Q: The target is a bacterial MPN domain-containing protein: MDTANALIERQIISIGTLNASLVHPREVFEPAIALRAAGIIAAHNHPSGNVEPSQDDLAITKRLAEAGKIMGIGLTDHVILGKNEFLSFKNKGLI

The starting nanobody, numbered sequentially along its chain, is: QVQLQESGGGLVQPGGSLRLSCAASGFTSIDYLYGWFRQAPGKEREFVAASLFNNLYTNYADSVKGRFTISTDNAKNTVYLQMNSLNSGDTAVYYCAAGRLGVGKVPSESSYDYWGQGTQVTVSS

Folding the sequences together gives this model.
């Protein structure tokens, strides 16, 4: 099938509840490795609806970007999802 | 560049259902914010629903929550709006829209860079 099927350029990885000590690059990148994706976009939500990056958001973004560079599977963006808005780290120059 | 074309509008009885489709063409990308807006005669265009990342994120206007469902099929590059329990207040031209990732308010038209031509939905007895 899928024919139509394009190579997977980027895999979306939902991190869910953000806890930097529980987010490991091995788990984040596993689906991208399995699917032979060229990169990932990480996404998580703030239940409060506020999209301002936390220090944990910044730290995990740096860790994932470094891991992606080593593996050749780039972290192309990290997106925080709020109630009525979202924030792209790439758009804000944070990666 | 994304180009959008809606289809599936028509005449429906109150309480009925319709599914709208929006075919996206040009550059295919999972990282677009997709939205549906509508405009009734004599009124401003208003937000209906949005989806990002294959419904990882969805947002609905209060007036349609529980009755309408947005969905996407990236293999077909198509966005859908399932509309159930329609009433006369849902009569409008419905527009599909897409915006590139950035910082933005999901219900705001300014968050969407590309717009379709619209499809008419009419709910009448």
């Amino acid at each position: 099938m899928d024919t139509a099927n394009a190579l997977i350029e980027r895999q979306i990885i939902s991190i869910g509840t953000l806890n930097a000590s529980l987010v490991h690059p091995r788990e984040v990148f596993e689906p991208a490795i399995a699917l032979r994706a060229a990169g990932i976009i990480a996404a998580h939500n703030h239940p409060s609806g506020n999209v301002e990056p936390s220090q944990d958001d910044l730290a995990i973004t740096k860790r994932l970007a470094e891991a992606g560079k080593i593996m050749g599977i780039g972290l192309t963006d990290h997106v925080i999802l709020g109630k009525n808005e979202f924030l792209s780290f790439k758009n804000k120059g944070l990666i | 560049q994304v180009q959008l074309q809606e289809s599936g509008g028509g005449l429906v009885q109150p309480g009925g259902s319709l599914r709208l489709s929006c075919a996206a063409s040009g550059f295919t990308s999972i990282d677009y914010l997709y939205g549906w807006f509508r405009q009734a005669p004599g009124k401003e265009r208003e937000f209906v629903a949005a989806s990002l990342f294959n419904n990882l994120y969805t947002n609905y206007a209060d007036s349609v929550k529980g009755r309408f469902t947005i969905s996407t099929d990236n293999a077909k590059n198509t966005v859908y709006l399932q509309m159930n329990s329609l009433n006369s207040g849902d009569t409008a031209v419905y527009y599909c829209a897409a915006g590139r990732l950035g910082v933005g308010k999901v219900p705001s038209e300014s968050s969407y860079d590309y717009w379709g031509q619209g499809t008419q939905v009419t709910v009448s007895s």

A: All structures and binding effects here come from computation, not measurement.

Q: How should the binder variant p.Tyr57Arg + p.Asn59Gln + p.Leu101Pro + p.Gly102Lys rank against the start?

A: Below it in predicted binding, so the start remains the working design. Binder Tyr57 and Asn59 originally hydrogen-bond to target Lys83's backbone, while Leu101 meets target Phe86 and Gly102 pairs backbones with target Ser88. Proline might distort that pairing, but the variant's placement is uncertain.

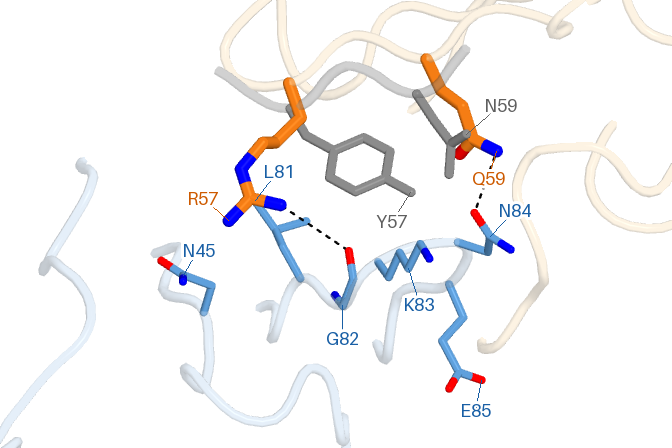
Mutations p.Tyr57Arg + p.Asn59Gln, with old side chains gray, new ones orange, and target residues including Leu81, Lys83 and Asn84 blue. Throughout, dashed lines are the polar contacts of just the one model drawn; the text counts only contacts that most of the models share.

Q: Does p.Leu52Phe + p.Val103Leu + p.Gly104Trp + p.Val106Phe compromise binding?

A: Yes, severely, the predictions say. Binder Val103 normally rests against target Leu87 and Lys92, and Val106 against target Asn84, Glu85 and Phe86. Four larger residues may crowd the interface, though no reliable pose shows this.

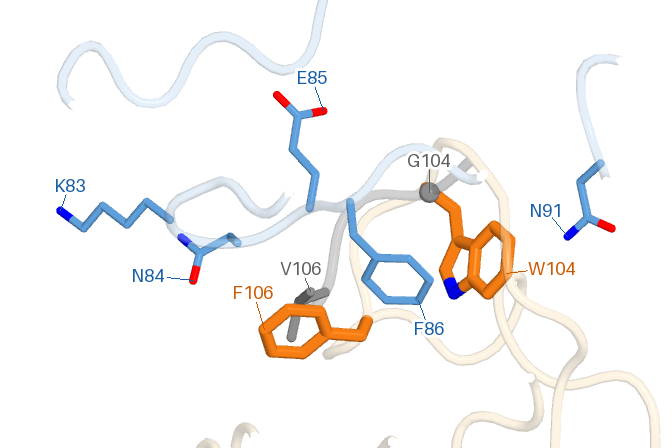
Mutations p.Gly104Trp + p.Val106Phe near target Asn84, Glu85 and Phe86.

Q: Does p.Leu33Asp + p.Leu56Phe + p.Tyr57Leu + p.Lys105His reduce affinity?

A: Yes, predicted affinity falls sharply. In the working design, Leu33 touches target Phe86, while Leu56 and Tyr57 cover target Leu81. Burying a charge beside Phe86 could be costly, but the new contacts are unclear.

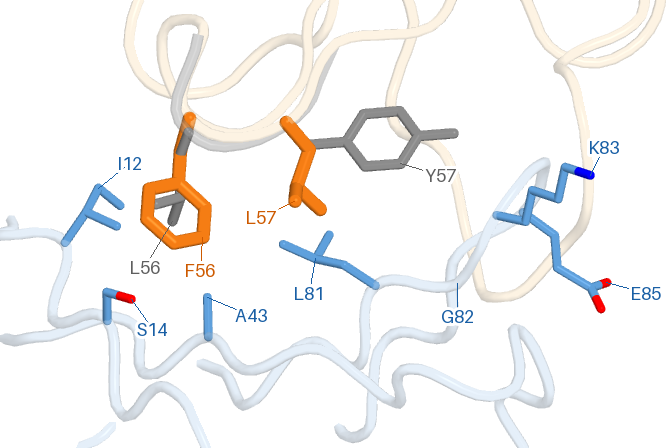
Mutations p.Leu56Phe + p.Tyr57Leu laid onto the earlier pose, near target Ser14 and Leu81.

Q: Where does p.Tyr57Trp + p.Val106Ser rank?

A: Level with the working design in modelled binding, so neither is kept. Binder Trp57 still covers target Leu81, adds Asn84, and hydrogen-bonds to the backbone of Gly82 instead of Lys83. Binder Ser106 keeps the backbone bond to target Asn84 but loses valine's packing. Gains and losses may cancel.

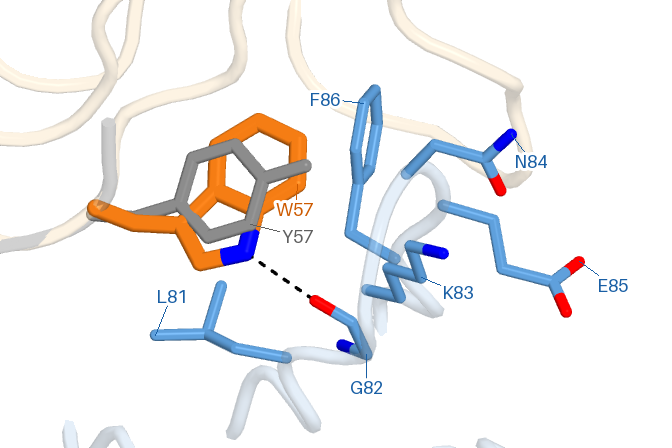
Mutation p.Tyr57Trp beside target Leu81, Gly82 and Asn84.

Q: Does p.Phe53Tyr + p.Gly102Leu compromise binding?

A: Yes, it is predicted to. Binder Phe53 sits on a hydrophobic strand surface formed by target Ile12, Ile41, Ala43 and Val79. A hydroxyl may suit that patch poorly, or leucine may disturb the pairing with target Ser88. Without a dependable structure, both remain guesses.

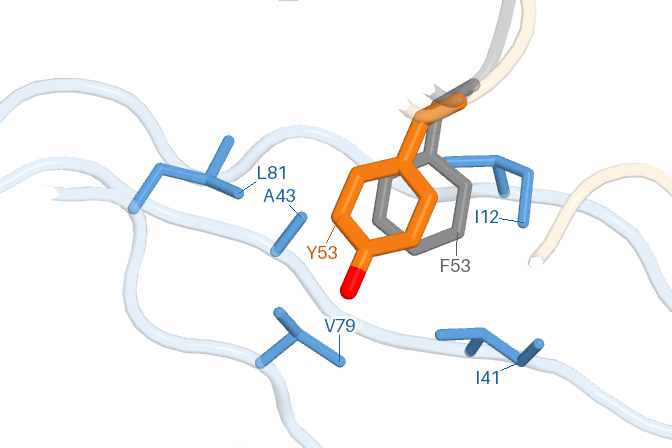
Mutation p.Phe53Tyr laid onto the earlier pose, near target Ile12, Ile41 and Val79.

Q: Does p.Ser29Asp + p.Phe53Ile lower affinity?

A: Yes, computed affinity drops. Binder Ser29 only grazes target Arg10, whereas Phe53 covers the hydrophobic patch. Branched isoleucine may cover it less well than a flat ring, though the variant cannot be placed reliably.

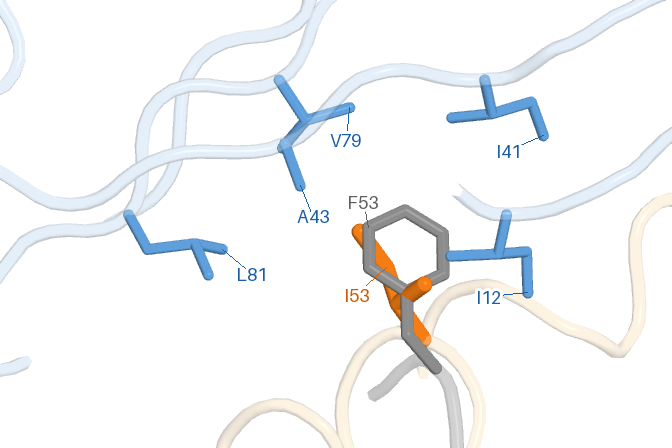
Mutation p.Phe53Ile with target Ile12, Ile41, Ala43 and Val79.

Q: How does p.Asp31Tyr + p.Asn59Tyr + p.Val103Met + p.Lys105Asn rank?

A: Below the working design in predicted binding. Replacing binder Asp31 removes the charge behind its salt bridge with target Arg10, and replacing Asn59 endangers hydrogen bonds to target Lys83 and Asn84. The resulting geometry is unresolved.

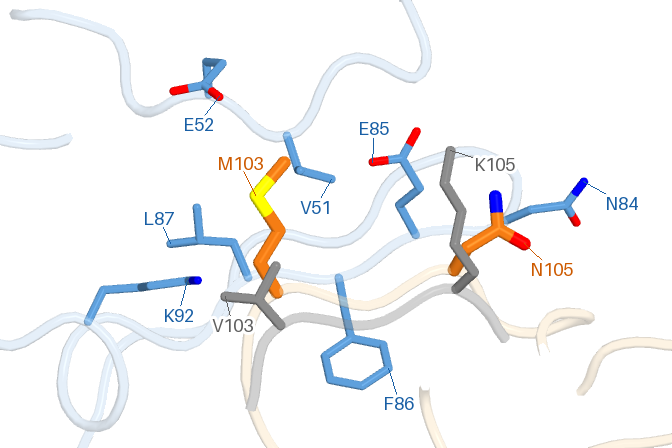
Mutations p.Val103Met + p.Lys105Asn near target Glu85, Leu87 and Lys92.

Q: Does p.Asn54Arg + p.Leu101Val compromise binding?

A: No, predicted binding matches the working design, which stays. Binder Val101 retains leucine's contact with target Phe86 and adds Val79, while binder position 54 makes no lasting contact either way. The extra packing brings no evident net benefit.

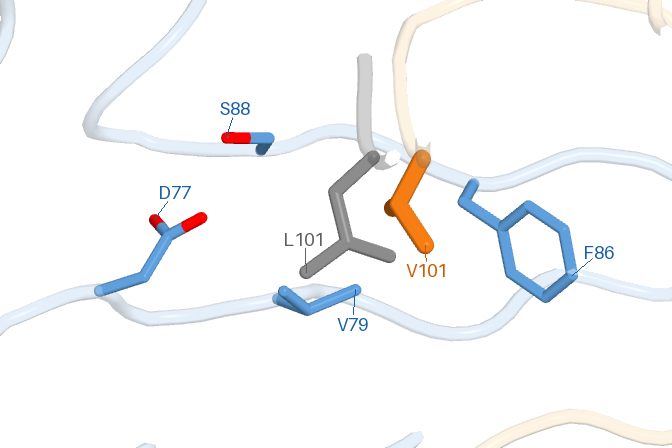
Mutation p.Leu101Val beside target Val79 and Phe86.

Q: Does p.Val103Tyr + p.Lys105Phe + p.Val106Ser + p.Pro107Glu reduce affinity?

A: Yes, modelled affinity declines. Binder Tyr103 trades target Lys92 for Val51 and a hydrogen bond to Glu85, and Phe105 settles against target Asn84 and Glu85. However, packing by binder positions 106 and 107 fades and Asn59 loses its hydrogen bonds, perhaps outweighing those gains.

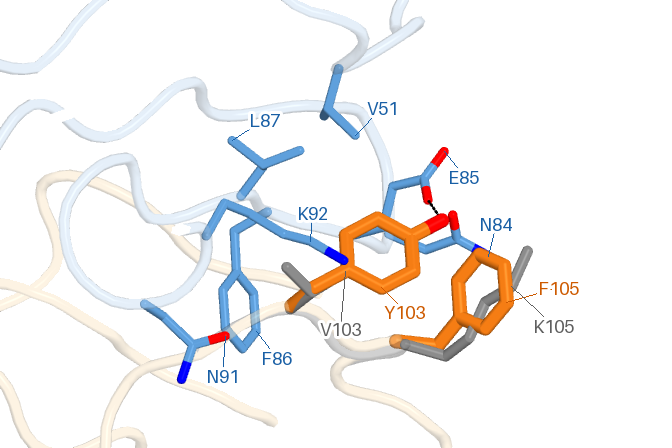
Mutations p.Val103Tyr + p.Lys105Phe with target Val51, Asn84, Glu85 and Leu87.

Q: Where does p.Asp31Glu + p.Asn59Phe + p.Leu101Gln + p.Gly102Asp stand?

A: Below the working design in computed binding. Phenylalanine cannot form binder Asn59's side-chain hydrogen bonds, and glutamine puts a polar group where leucine meets target Phe86. Either could matter, but no trustworthy pose emerges.

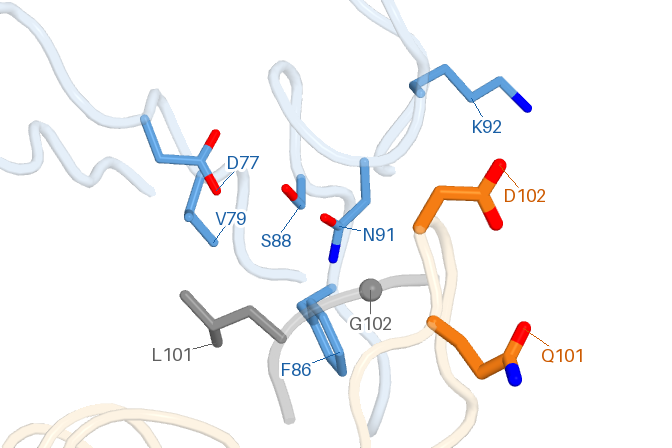
Mutations p.Leu101Gln + p.Gly102Asp near target Val79, Phe86 and Ser88.

Q: Does p.Phe27Leu + p.Tyr57Ala compromise binding?

A: Yes, weaker binding is expected. Binder Phe27 has no stable target contact, so losing Tyr57's ring against target Leu81 and its bond to Lys83 is the likelier cause, although the new arrangement is uncertain.

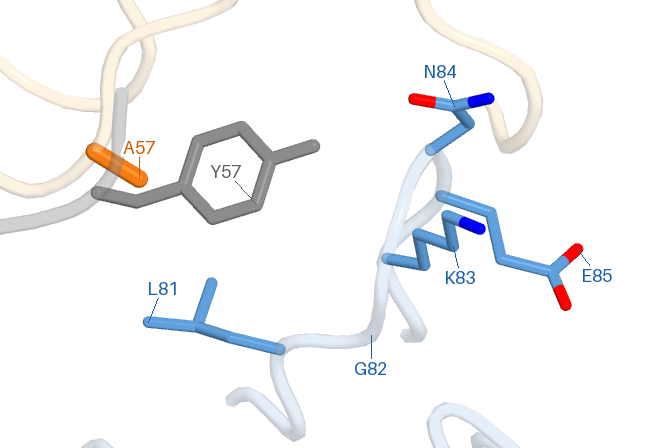
Mutation p.Tyr57Ala near target Leu81 and Lys83.

Q: Does p.Phe27Thr + p.Phe53Val reduce affinity?

A: Yes, predicted affinity is lower. Valine may be too small to span target Ile12, Ile41, Ala43 and Val79 as binder Phe53 does. The variant's position is too doubtful to confirm that.

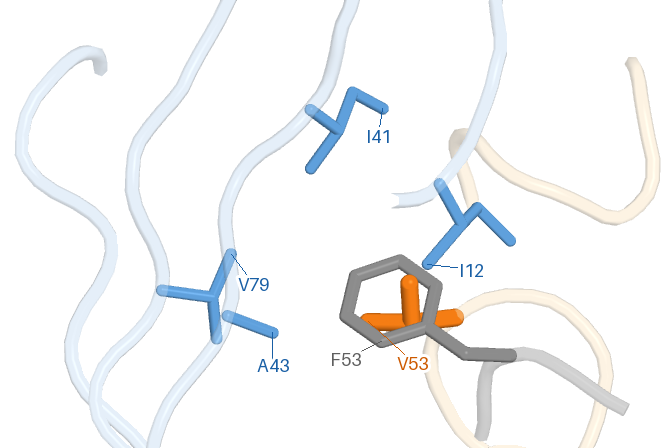
Mutation p.Phe53Val with target Ile12, Ile41, Ala43 and Val79.

Q: How should p.Gly104Leu + p.Lys105Phe + p.Val106Leu + p.Pro107Ser rank?

A: Level in predicted binding, and it is not adopted. The binder docks differently: this CDR3 stretch leaves target Asn84, Glu85 and Phe86, and binder Phe105 lies against target Glu9, Arg10 and Leu35. The tie therefore says little about these residues at the original site.

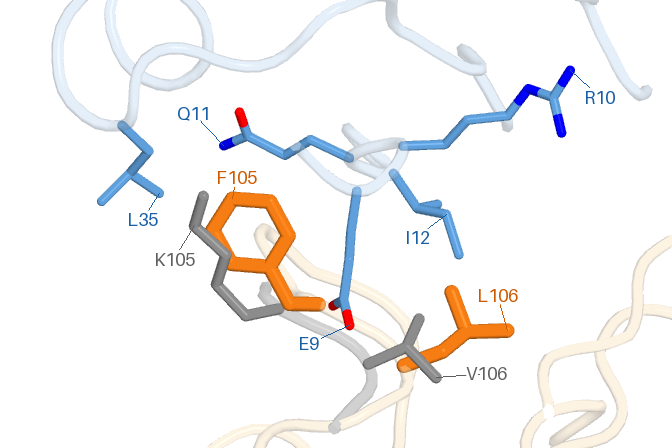
Mutations p.Lys105Phe + p.Val106Leu near target Glu9, Arg10 and Leu35, with the old binder laid onto the new pose.

Q: Does p.Tyr57Trp + p.Leu101Ile + p.Lys105Arg + p.Val106Pro compromise binding?

A: No, modelled binding is comparable, leaving the working design unchanged. Binder Trp57 adds target Asn84, Ile101 keeps target Phe86, and Arg105 forms a salt bridge with target Glu85. Perhaps offsetting this, binder Pro106, lacking an amide hydrogen, loses the backbone bond to target Asn84, and binder Val103 and Pro107 lose packing.

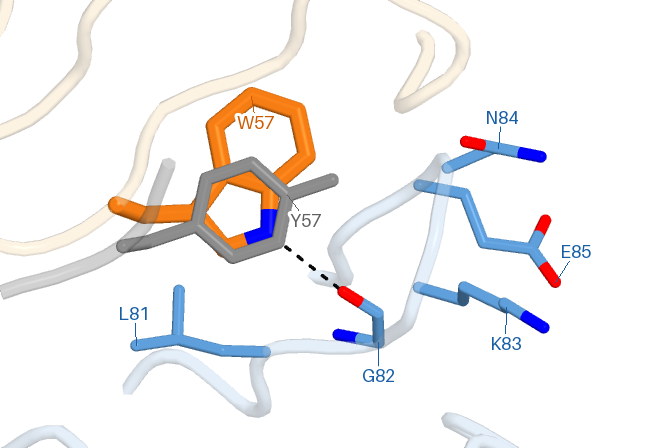
Mutation p.Tyr57Trp with target Leu81, Gly82 and Asn84.

Q: Does p.Ser29Asn + p.Ile30Val + p.Asp31Glu + p.Phe53Trp reduce affinity?

A: Yes, according to the predictions. Binder Ile30 and Phe53 share target Ile12, next to Asp31's salt bridge with target Arg10. Resizing these residues may spoil a close fit, though how the variant sits is unclear.

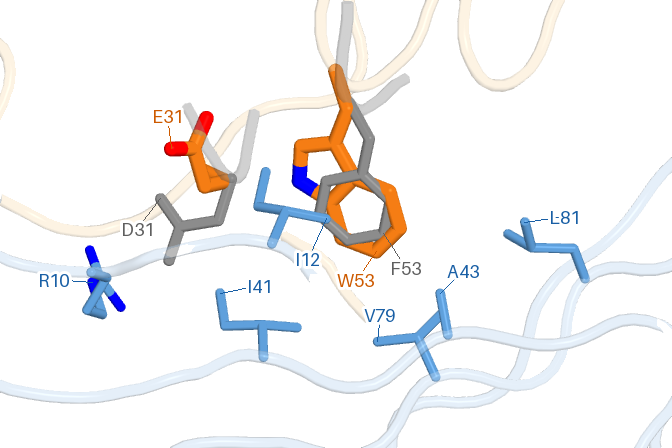
Mutations p.Asp31Glu + p.Phe53Trp near target Arg10, Ile12 and Ile41.

Q: Where does p.Leu101Val + p.Ser111Asn rank?

A: Above the working design in predicted binding, so both mutations carry forward. Binder Val101 again adds target Val79, and Asn111 reaches target Phe86, where serine has no steady contact. Binder Gly104 also pairs backbones with target Phe86, and Lys105 forms a salt bridge with target Glu85. Since Val101 only ties when paired with p.Asn54Arg, it cannot take sole credit.

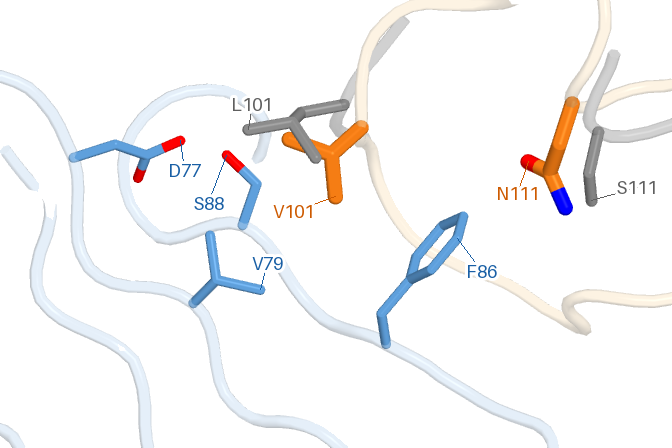
Mutations p.Leu101Val + p.Ser111Asn beside target Val79 and Phe86.

Q: Does p.Tyr57Trp + p.Val106Ser compromise this new working design's binding?

A: No, computed binding matches, and the pair is set aside. Binder Trp57 spreads beyond target Leu81 onto Asn84, Glu85 and Phe86. In apparent exchange, binder Ser106 loses valine's packing and backbone bond, and Gly102 loses its pairing with target Ser88.

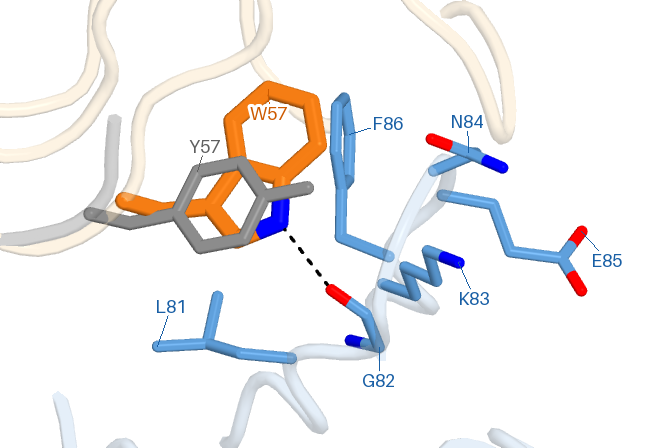
Mutation p.Tyr57Trp with target Leu81, Asn84, Glu85 and Phe86.

Q: Does p.Phe27Asn + p.Tyr57Trp + p.Val106Ser + p.Ser108Asp reduce affinity?

A: No, it raises predicted affinity, and all four are kept. Binder Trp57 covers target Leu81, Asn84 and Phe86 and bonds to Gly82's backbone. Binder Ser106 gives up valine's packing but keeps the backbone pairing with target Asn84 and adds a side-chain hydrogen bond there. Only p.Phe27Asn + p.Ser108Asp separates this round from the previous one, yet neither residue steadily touches the target, so direct contacts do not explain their effect.

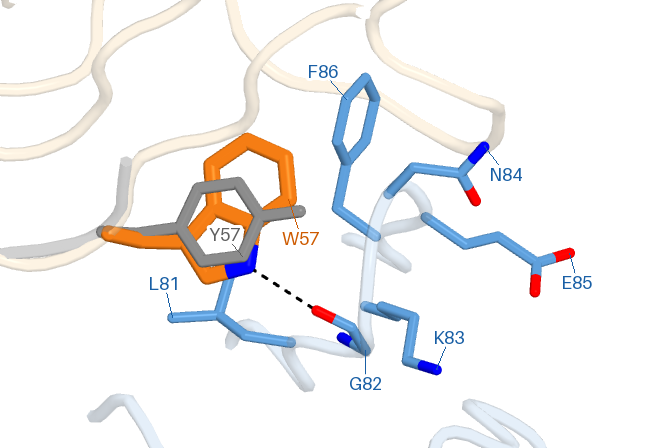
Mutation p.Tyr57Trp beside target Leu81, Gly82, Asn84 and Phe86.

Q: Which design is best overall?

A: The one carrying p.Phe27Asn + p.Tyr57Trp + p.Leu101Val + p.Val106Ser + p.Ser108Asp + p.Ser111Asn. It is predicted to bind far better than the start, with moderate confidence in its interface. Its sequence is: QVQLQESGGGLVQPGGSLRLSCAASGNTSIDYLYGWFRQAPGKEREFVAASLFNNLWTNYADSVKGRFTISTDNAKNTVYLQMNSLNSGDTAVYYCAAGRVGVGKSPDESNYDYWGQGTQVTVSS

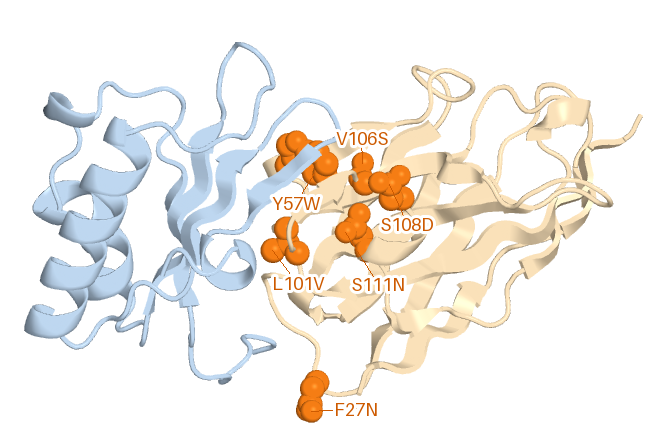
The final complex, with the target pale blue, the binder pale orange and side chains that differ from the start as orange spheres.

Q: What does this target want from a binder?

A: The predictions favor hydrophobic cover for its strands. That means binder Phe53 on target Ile12, Ile41, Ala43 and Val79, an aromatic hydrogen-bond donor at binder position 57 over target Leu81, and aliphatic residues at binder positions 33 and 101, joined by Asn111, around target Phe86.

They also favor polar anchors: binder Asp31 against target Arg10, Asn59 against target Lys83's backbone, and the backbones of binder Gly102, Gly104 and Ser106 paired with target Ser88, Phe86 and Asn84.

They disfavor variants that replace binder Phe53 or Gly102, remove the ring at 57, put charge at 33 or crowd CDR3 with large aromatics. These mutations always come in combinations, so each single-position preference remains an inference.